Biochemist: The target is a VapC family toxin of a type II toxin-antitoxin system from an unclassified Veillonella: MNILLDTHILLWLLFDDSKLSNNCKNILSSQDTYIFFSVISLWEIEIKHNKYPDRFPYDAEIVYKLAKQSGLRLLSLSPENIFMIRTLTRTESAKAHHDPFDKIMISQAKAERMQFITHDELLLGYNEPCVSWV

The starting binder is a nanobody: QVQLQESGGGLVQPGGSLRLSCAASGSISSFLRLGWYRQDPGKGRELVALIIEGDLTNYAGSVKGRFTISRDNAKNTVYLEMSSLKPEDTAVYYCNAARQKTRYLRAFFWGQGTQVTVSS

Numbering is sequential along each chain, not by an antibody scheme. How does the binder sit?

Structural biologist: All structures and outcomes here are computed, and none comes from an assay. CDR3 lies across the target's Leu14, Leu28 and Ile35, with Arg33 of CDR1 on target Phe15 and Leu66. CDR2 covers the target helix bearing Ile62 and Lys65, while the framework meets the loop around target Pro57.

Biochemist: What happens with glycine in place of Tyr104?

Structural biologist: This CDR3 tyrosine rests on target Ile35, Gly71 and Leu72 and hydrogen-bonds to the backbone of Thr33 and Ile35. The mutant is predicted to bind more weakly. Glycine only grazes the site, so losing the ring probably leaves a hydrophobic hollow unfilled.

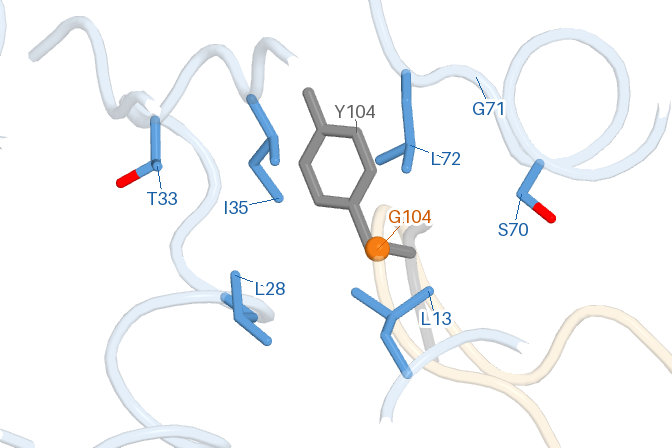
Glycine (orange) in place of Tyr104 (gray), with target residues in blue, including Thr33, Ile35 and Leu72. Here and below, any dashes link polar atoms that lie close in one sampled model; the text counts only contacts that most of the models share.

Biochemist: And methionine in place of Leu32, in CDR1?

Structural biologist: The leucine just brushes target Leu66, Gln69 and Ser70. Predicted binding is essentially unchanged, so leucine stays. Methionine settles against Gln69 and Ser70, but these polar neighbors may offer it little reward.

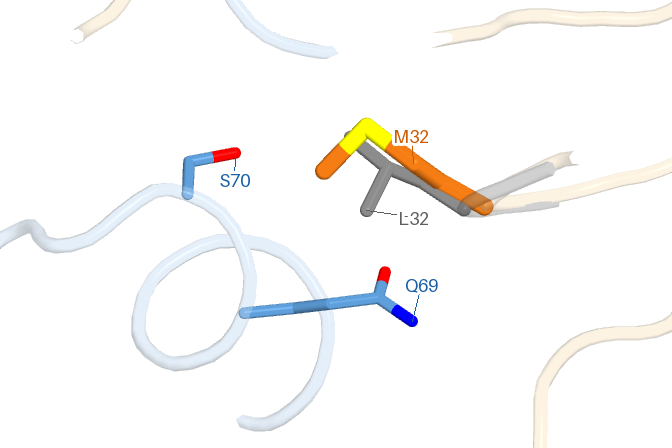
Methionine in place of Leu32, beside target Gln69 and Ser70.

Biochemist: What about tyrosine in place of Arg33?

Structural biologist: The arginine lies against target Phe15 and Leu66. The substitution is predicted to improve binding, and this mutant becomes the running best. Tyrosine keeps the Phe15 contact, and new contacts form elsewhere, including binder Leu50 with target Ile62. A ring plausibly suits this nonpolar patch better than a charge.

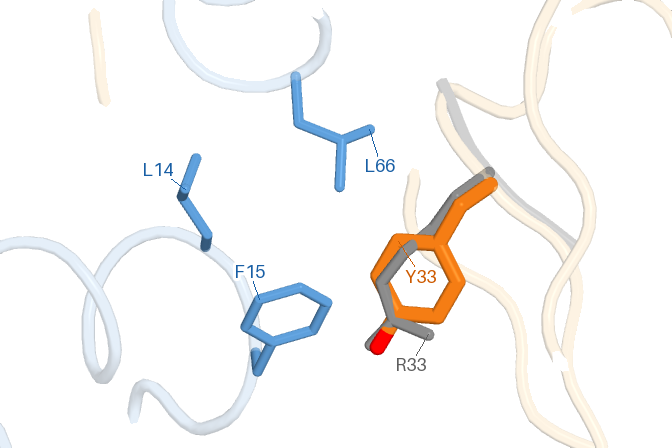
Tyrosine in place of Arg33, with target Leu14, Phe15 and Leu66.

Biochemist: On that background, phenylalanine in place of Leu105?

Structural biologist: This CDR3 leucine leans on target Lys25 and Leu28. The mutant performs about equally in silico and is not kept. The ring also reaches target Leu13 and Ser29, but leucine may already supply enough hydrophobic cover.

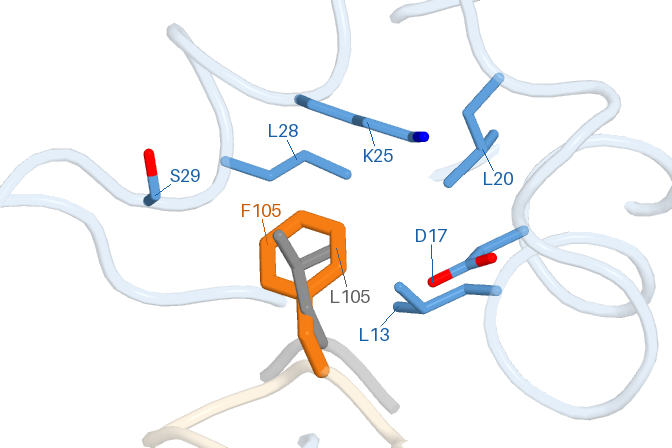
Phenylalanine in place of Leu105, near target Leu13, Lys25, Leu28 and Ser29.

Biochemist: How does glycine in place of Asn58 fare?

Structural biologist: In the running best, this CDR2 asparagine touches target Pro57, Tyr58 and Ile62 and hydrogen-bonds to Asp59. The mutant is predicted to bind more tightly, so glycine is carried forward. It makes little contact itself, but binder Tyr59 gains a backbone hydrogen bond with target Pro57, and binder Ala60 packs against that proline. Removing the side chain seems to let the backbones approach.

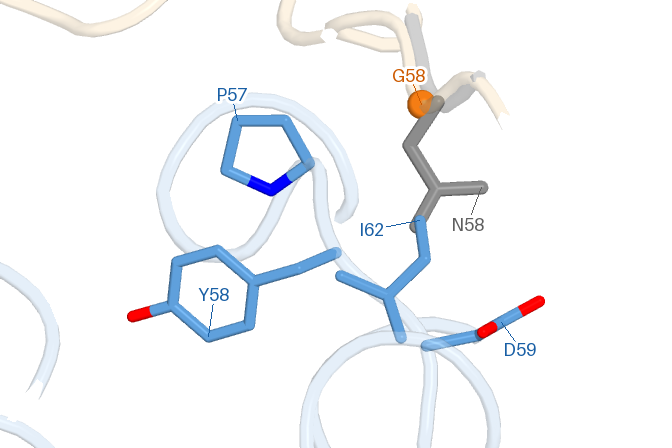
Glycine in place of Asn58, facing target Pro57, Tyr58, Asp59 and Ile62.

Biochemist: Next door, alanine in place of Thr57?

Structural biologist: The threonine has only a glancing contact with target Ile62. The substitution is computed to be neutral and is set aside. Alanine is equally remote, which probably explains the indifference.

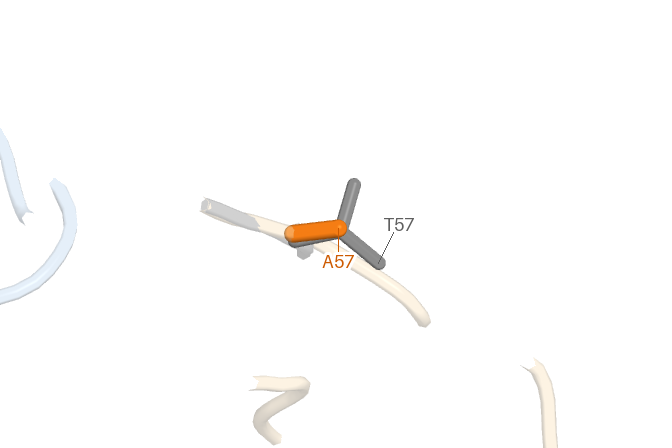
Alanine in place of Thr57, with no target residue near enough to draw.

Biochemist: What does phenylalanine in place of Leu105 do now that Gly58 is present?

Structural biologist: The leucine still sits on target Lys25 and Leu28. Again predicted binding hardly moves, and leucine remains. The ring adds target Leu13, while binder Ala60 loses its contact with target Pro57, perhaps offsetting any gain.

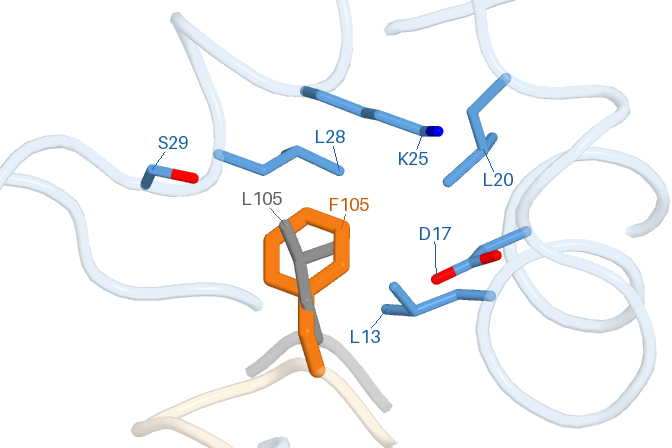
Phenylalanine in place of Leu105, with target Leu13, Lys25 and Leu28.

Biochemist: And leucine in place of Gln100?

Structural biologist: This CDR3 glutamine skims target Gln69 and Ser70. The mutant is a comparable predicted binder and is not adopted. Leucine packs against Ser70, a small polar residue that probably offers little hydrophobic benefit.

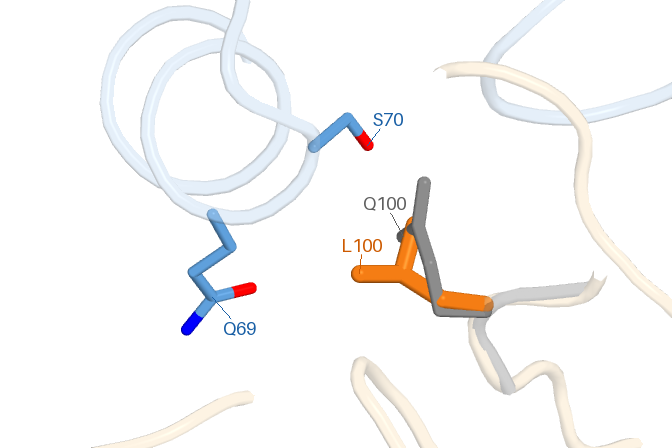
Leucine in place of Gln100, near target Gln69 and Ser70.

Biochemist: What about phenylalanine in place of Arg106?

Structural biologist: This CDR3 arginine lies on target Leu14 and hydrogen-bonds to Ser70 and the backbone of Leu14 and Leu66. Predicted binding holds level, and the running best stands. Phenylalanine gives up those bonds but packs against Leu14 and Ser70, suggesting that nonpolar contact can compensate.

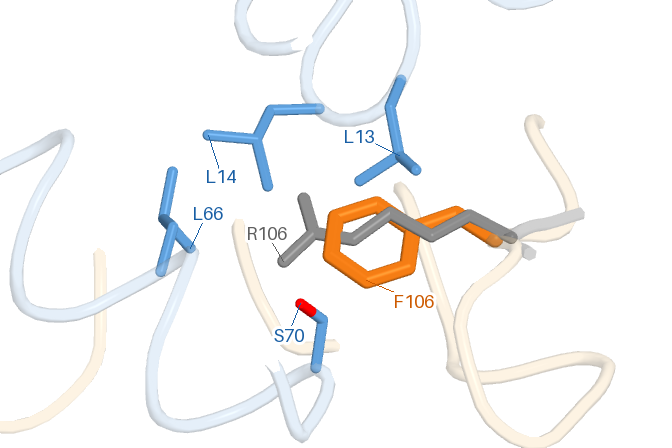
Phenylalanine in place of Arg106, among target Leu13, Leu14, Leu66 and Ser70.

Biochemist: In CDR2, isoleucine in place of Leu56?

Structural biologist: The leucine rests on target Glu61 and Ile62. The substitution makes no clear difference in silico and is dropped. Isoleucine keeps Ile62 and trades Glu61 for Lys65, apparently an even exchange.

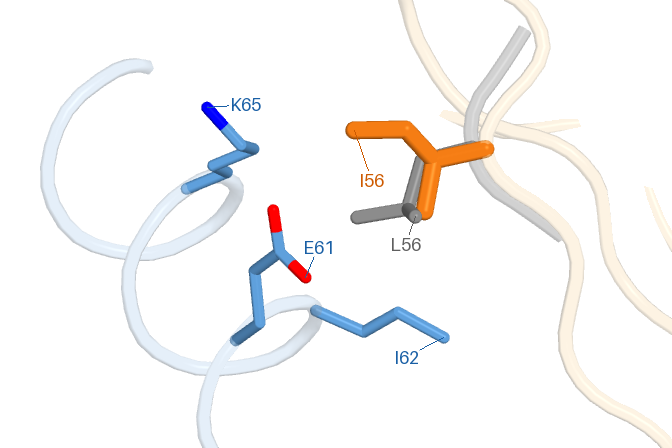
Isoleucine in place of Leu56, beside target Glu61, Ile62 and Lys65.

Biochemist: Now a combination: glycine in place of Leu32, phenylalanine in place of Leu50, asparagine in place of Leu56 and tyrosine in place of Phe108?

Structural biologist: Leu32 is marginal, Leu50 contacts target Phe15 and Ile62, Leu56 covers target Glu61 and Ile62, and Phe108 lies on target Leu14, Phe15 and Asp17. This mutant underperforms the running best in silico. The binder's Gly32, Asn56 and Tyr108 hydrogen-bond to target Gln69, Lys65 and the Leu13 and Leu14 backbone, respectively. However, neither Phe50 nor Tyr108 packs on target Phe15, and binder Tyr59 and Ala60 lose their hold on target Pro57. Polar bonds may not repay that loss, though no single substitution can be blamed.

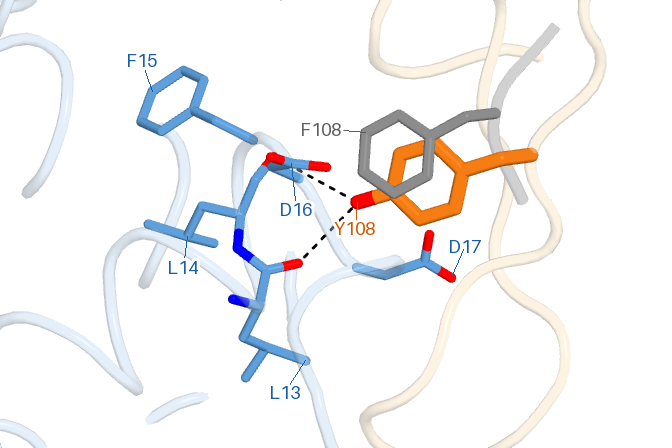
Tyrosine in place of Phe108, with target Leu13, Leu14, Phe15 and Asp17.

Biochemist: What of tyrosine in place of Arg106?

Structural biologist: The arginine has its contacts with target Leu14, Leu66 and Ser70. The mutant is predicted to bind about as tightly, so arginine stays. Tyrosine packs on Leu14 and Ser70 and hydrogen-bonds to Ser70 and the Leu66 backbone. Since phenylalanine fares similarly, those bonds seem dispensable.

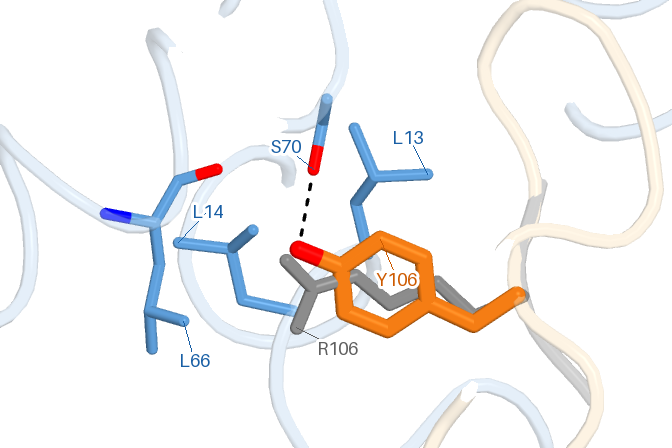
Tyrosine in place of Arg106, near target Leu14, Leu66 and Ser70.

Biochemist: And methionine in place of Leu56?

Structural biologist: Leucine is still against target Glu61 and Ile62. The computed effect is negligible, and nothing is carried forward. Methionine lies along Glu61 and Lys65, whose side-chain carbons may provide equivalent packing.

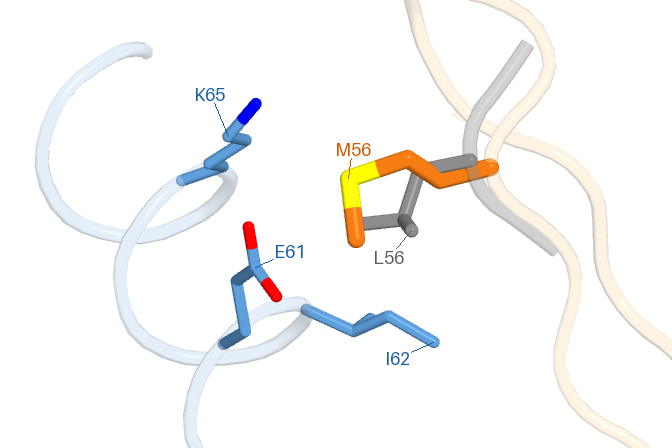
Methionine in place of Leu56, with target Glu61, Ile62 and Lys65.

Biochemist: How about glutamate in place of Leu56, serine in place of Arg103, tyrosine in place of Leu105 and serine in place of Arg106, together?

Structural biologist: Arg103 touches target Tyr34 and hydrogen-bonds to the Thr33 backbone. The others cover target Glu61 and Ile62, Lys25 and Leu28, and Leu14, respectively. The combination is computed to be unfavorable and is discarded. Binder Glu56 forms a salt bridge with target Lys65 but sits near the like-charged Glu61. Binder Tyr105 hydrogen-bonds to target Asp17 and leaves Leu28, while both serines scarcely reach the target. Lost packing and repulsion could each contribute, but their effects cannot be separated.

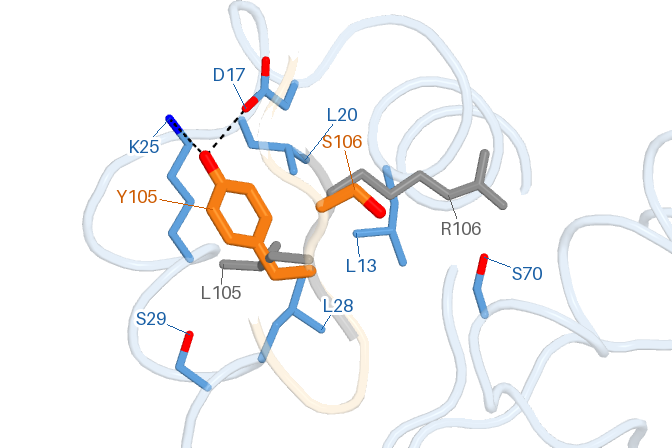
Tyrosine in place of Leu105 and serine in place of Arg106, with target Leu13, Asp17, Lys25 and Leu28.

Biochemist: And tyrosine in place of Leu56, alanine in place of Thr57, phenylalanine in place of Leu105 and leucine in place of Arg106?

Structural biologist: Leu56 lies on target Glu61 and Ile62, Thr57 is peripheral, Leu105 meets target Lys25 and Leu28, and Arg106 spans target Leu14, Leu66 and Ser70. This mutant is a better predicted binder and becomes the running best. Tyr56 keeps the leucine's contacts and hydrogen-bonds to target Asp59, Phe105 adds target Leu13 and Ser29, and Leu106 stays on target Leu14. Ala57 remains marginal. Alanine and phenylalanine were each neutral alone, which points toward Tyr56, Leu106 or a joint effect, without isolating any.

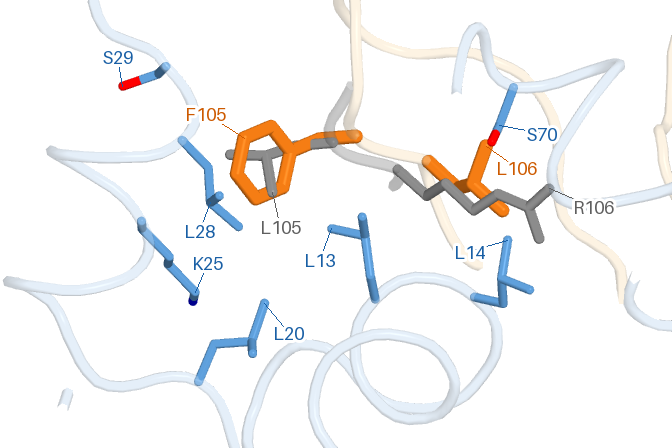
Phenylalanine in place of Leu105 and leucine in place of Arg106, with target Leu13, Leu14, Lys25 and Leu28.

Biochemist: On this background, leucine in place of Gln100?

Structural biologist: The glutamine now packs on target Ser70 and hydrogen-bonds to its backbone. Predicted binding stays much the same, and glutamine is retained. Leucine keeps the packing, and binder Tyr104 gains a backbone bond to target Ser70, possibly replacing the lost one.

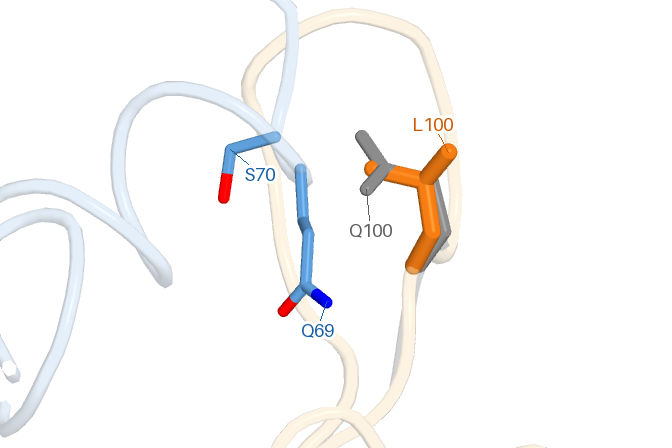
Leucine in place of Gln100, beside target Gln69 and Ser70.

Biochemist: What about glutamate in place of Tyr33, tyrosine in place of Leu50, aspartate in place of Phe105 and tyrosine in place of Phe108?

Structural biologist: Tyr33, Leu50 and Phe108 all touch target Phe15, and Phe105 covers target Leu13 and Leu28. The mutant is predicted to bind far more weakly. No reliable arrangement of the complex emerges, so new contacts cannot be described. Acids facing hydrophobic patches near target Asp17 are a plausible cause, but the tyrosines may share responsibility.

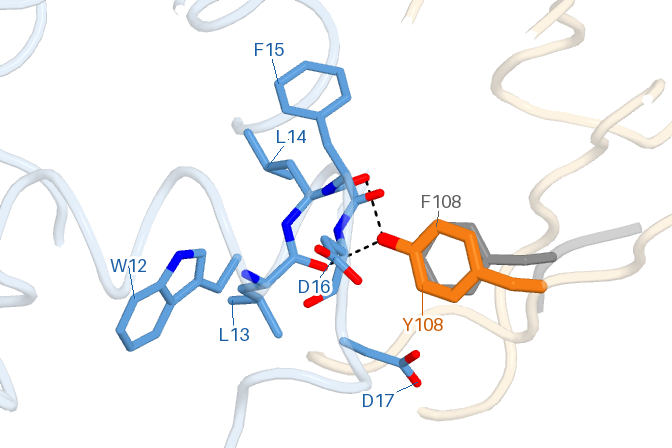
Tyrosine in place of Phe108 in an uncertain pose, with target Leu14, Phe15 and Asp17.

Biochemist: Which design comes out best overall?

Structural biologist: The one carrying Tyr33, Tyr56, Ala57, Gly58, Phe105 and Leu106. It far outperforms the start in silico, with a confidently predicted interface.

Its sequence is: QVQLQESGGGLVQPGGSLRLSCAASGSISSFLYLGWYRQDPGKGRELVALIIEGDYAGYAGSVKGRFTISRDNAKNTVYLEMSSLKPEDTAVYYCNAARQKTRYFLAFFWGQGTQVTVSS

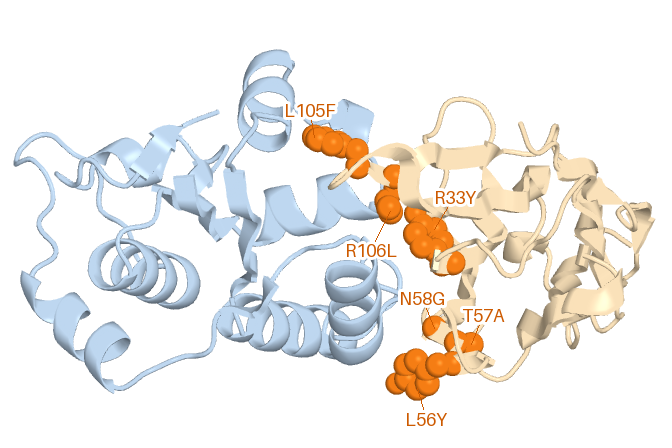
The final complex, with the target pale blue, the binder pale orange and side chains that differ from the start as orange spheres.

Biochemist: So what does this target want from a binder?

Structural biologist: The predictions favor hydrophobic cover of target Leu14, Phe15, Ile62 and Leu66, supplied by binder Tyr33, Leu50, Ile52, Leu106 and Phe108. They favor tyrosine over glycine at binder position 104, against target Ile35 and Leu72, and glycine at 58, apparently allowing close approach to target Pro57. Binder position 105 takes leucine or phenylalanine, and 106 accepts large side chains, charged or not. Tyrosine at 56 belongs to the best combination, though its own share is unknown. Binder positions 32, 57 and 100 tolerate the single substitutions tried.

The predictions disfavor removing the ring at 104. With less certainty, because the evidence comes from combinations, they argue against acids at 33, 56 or 105, serines at 103 and 106, and trading packing on target Phe15 for hydrogen bonds.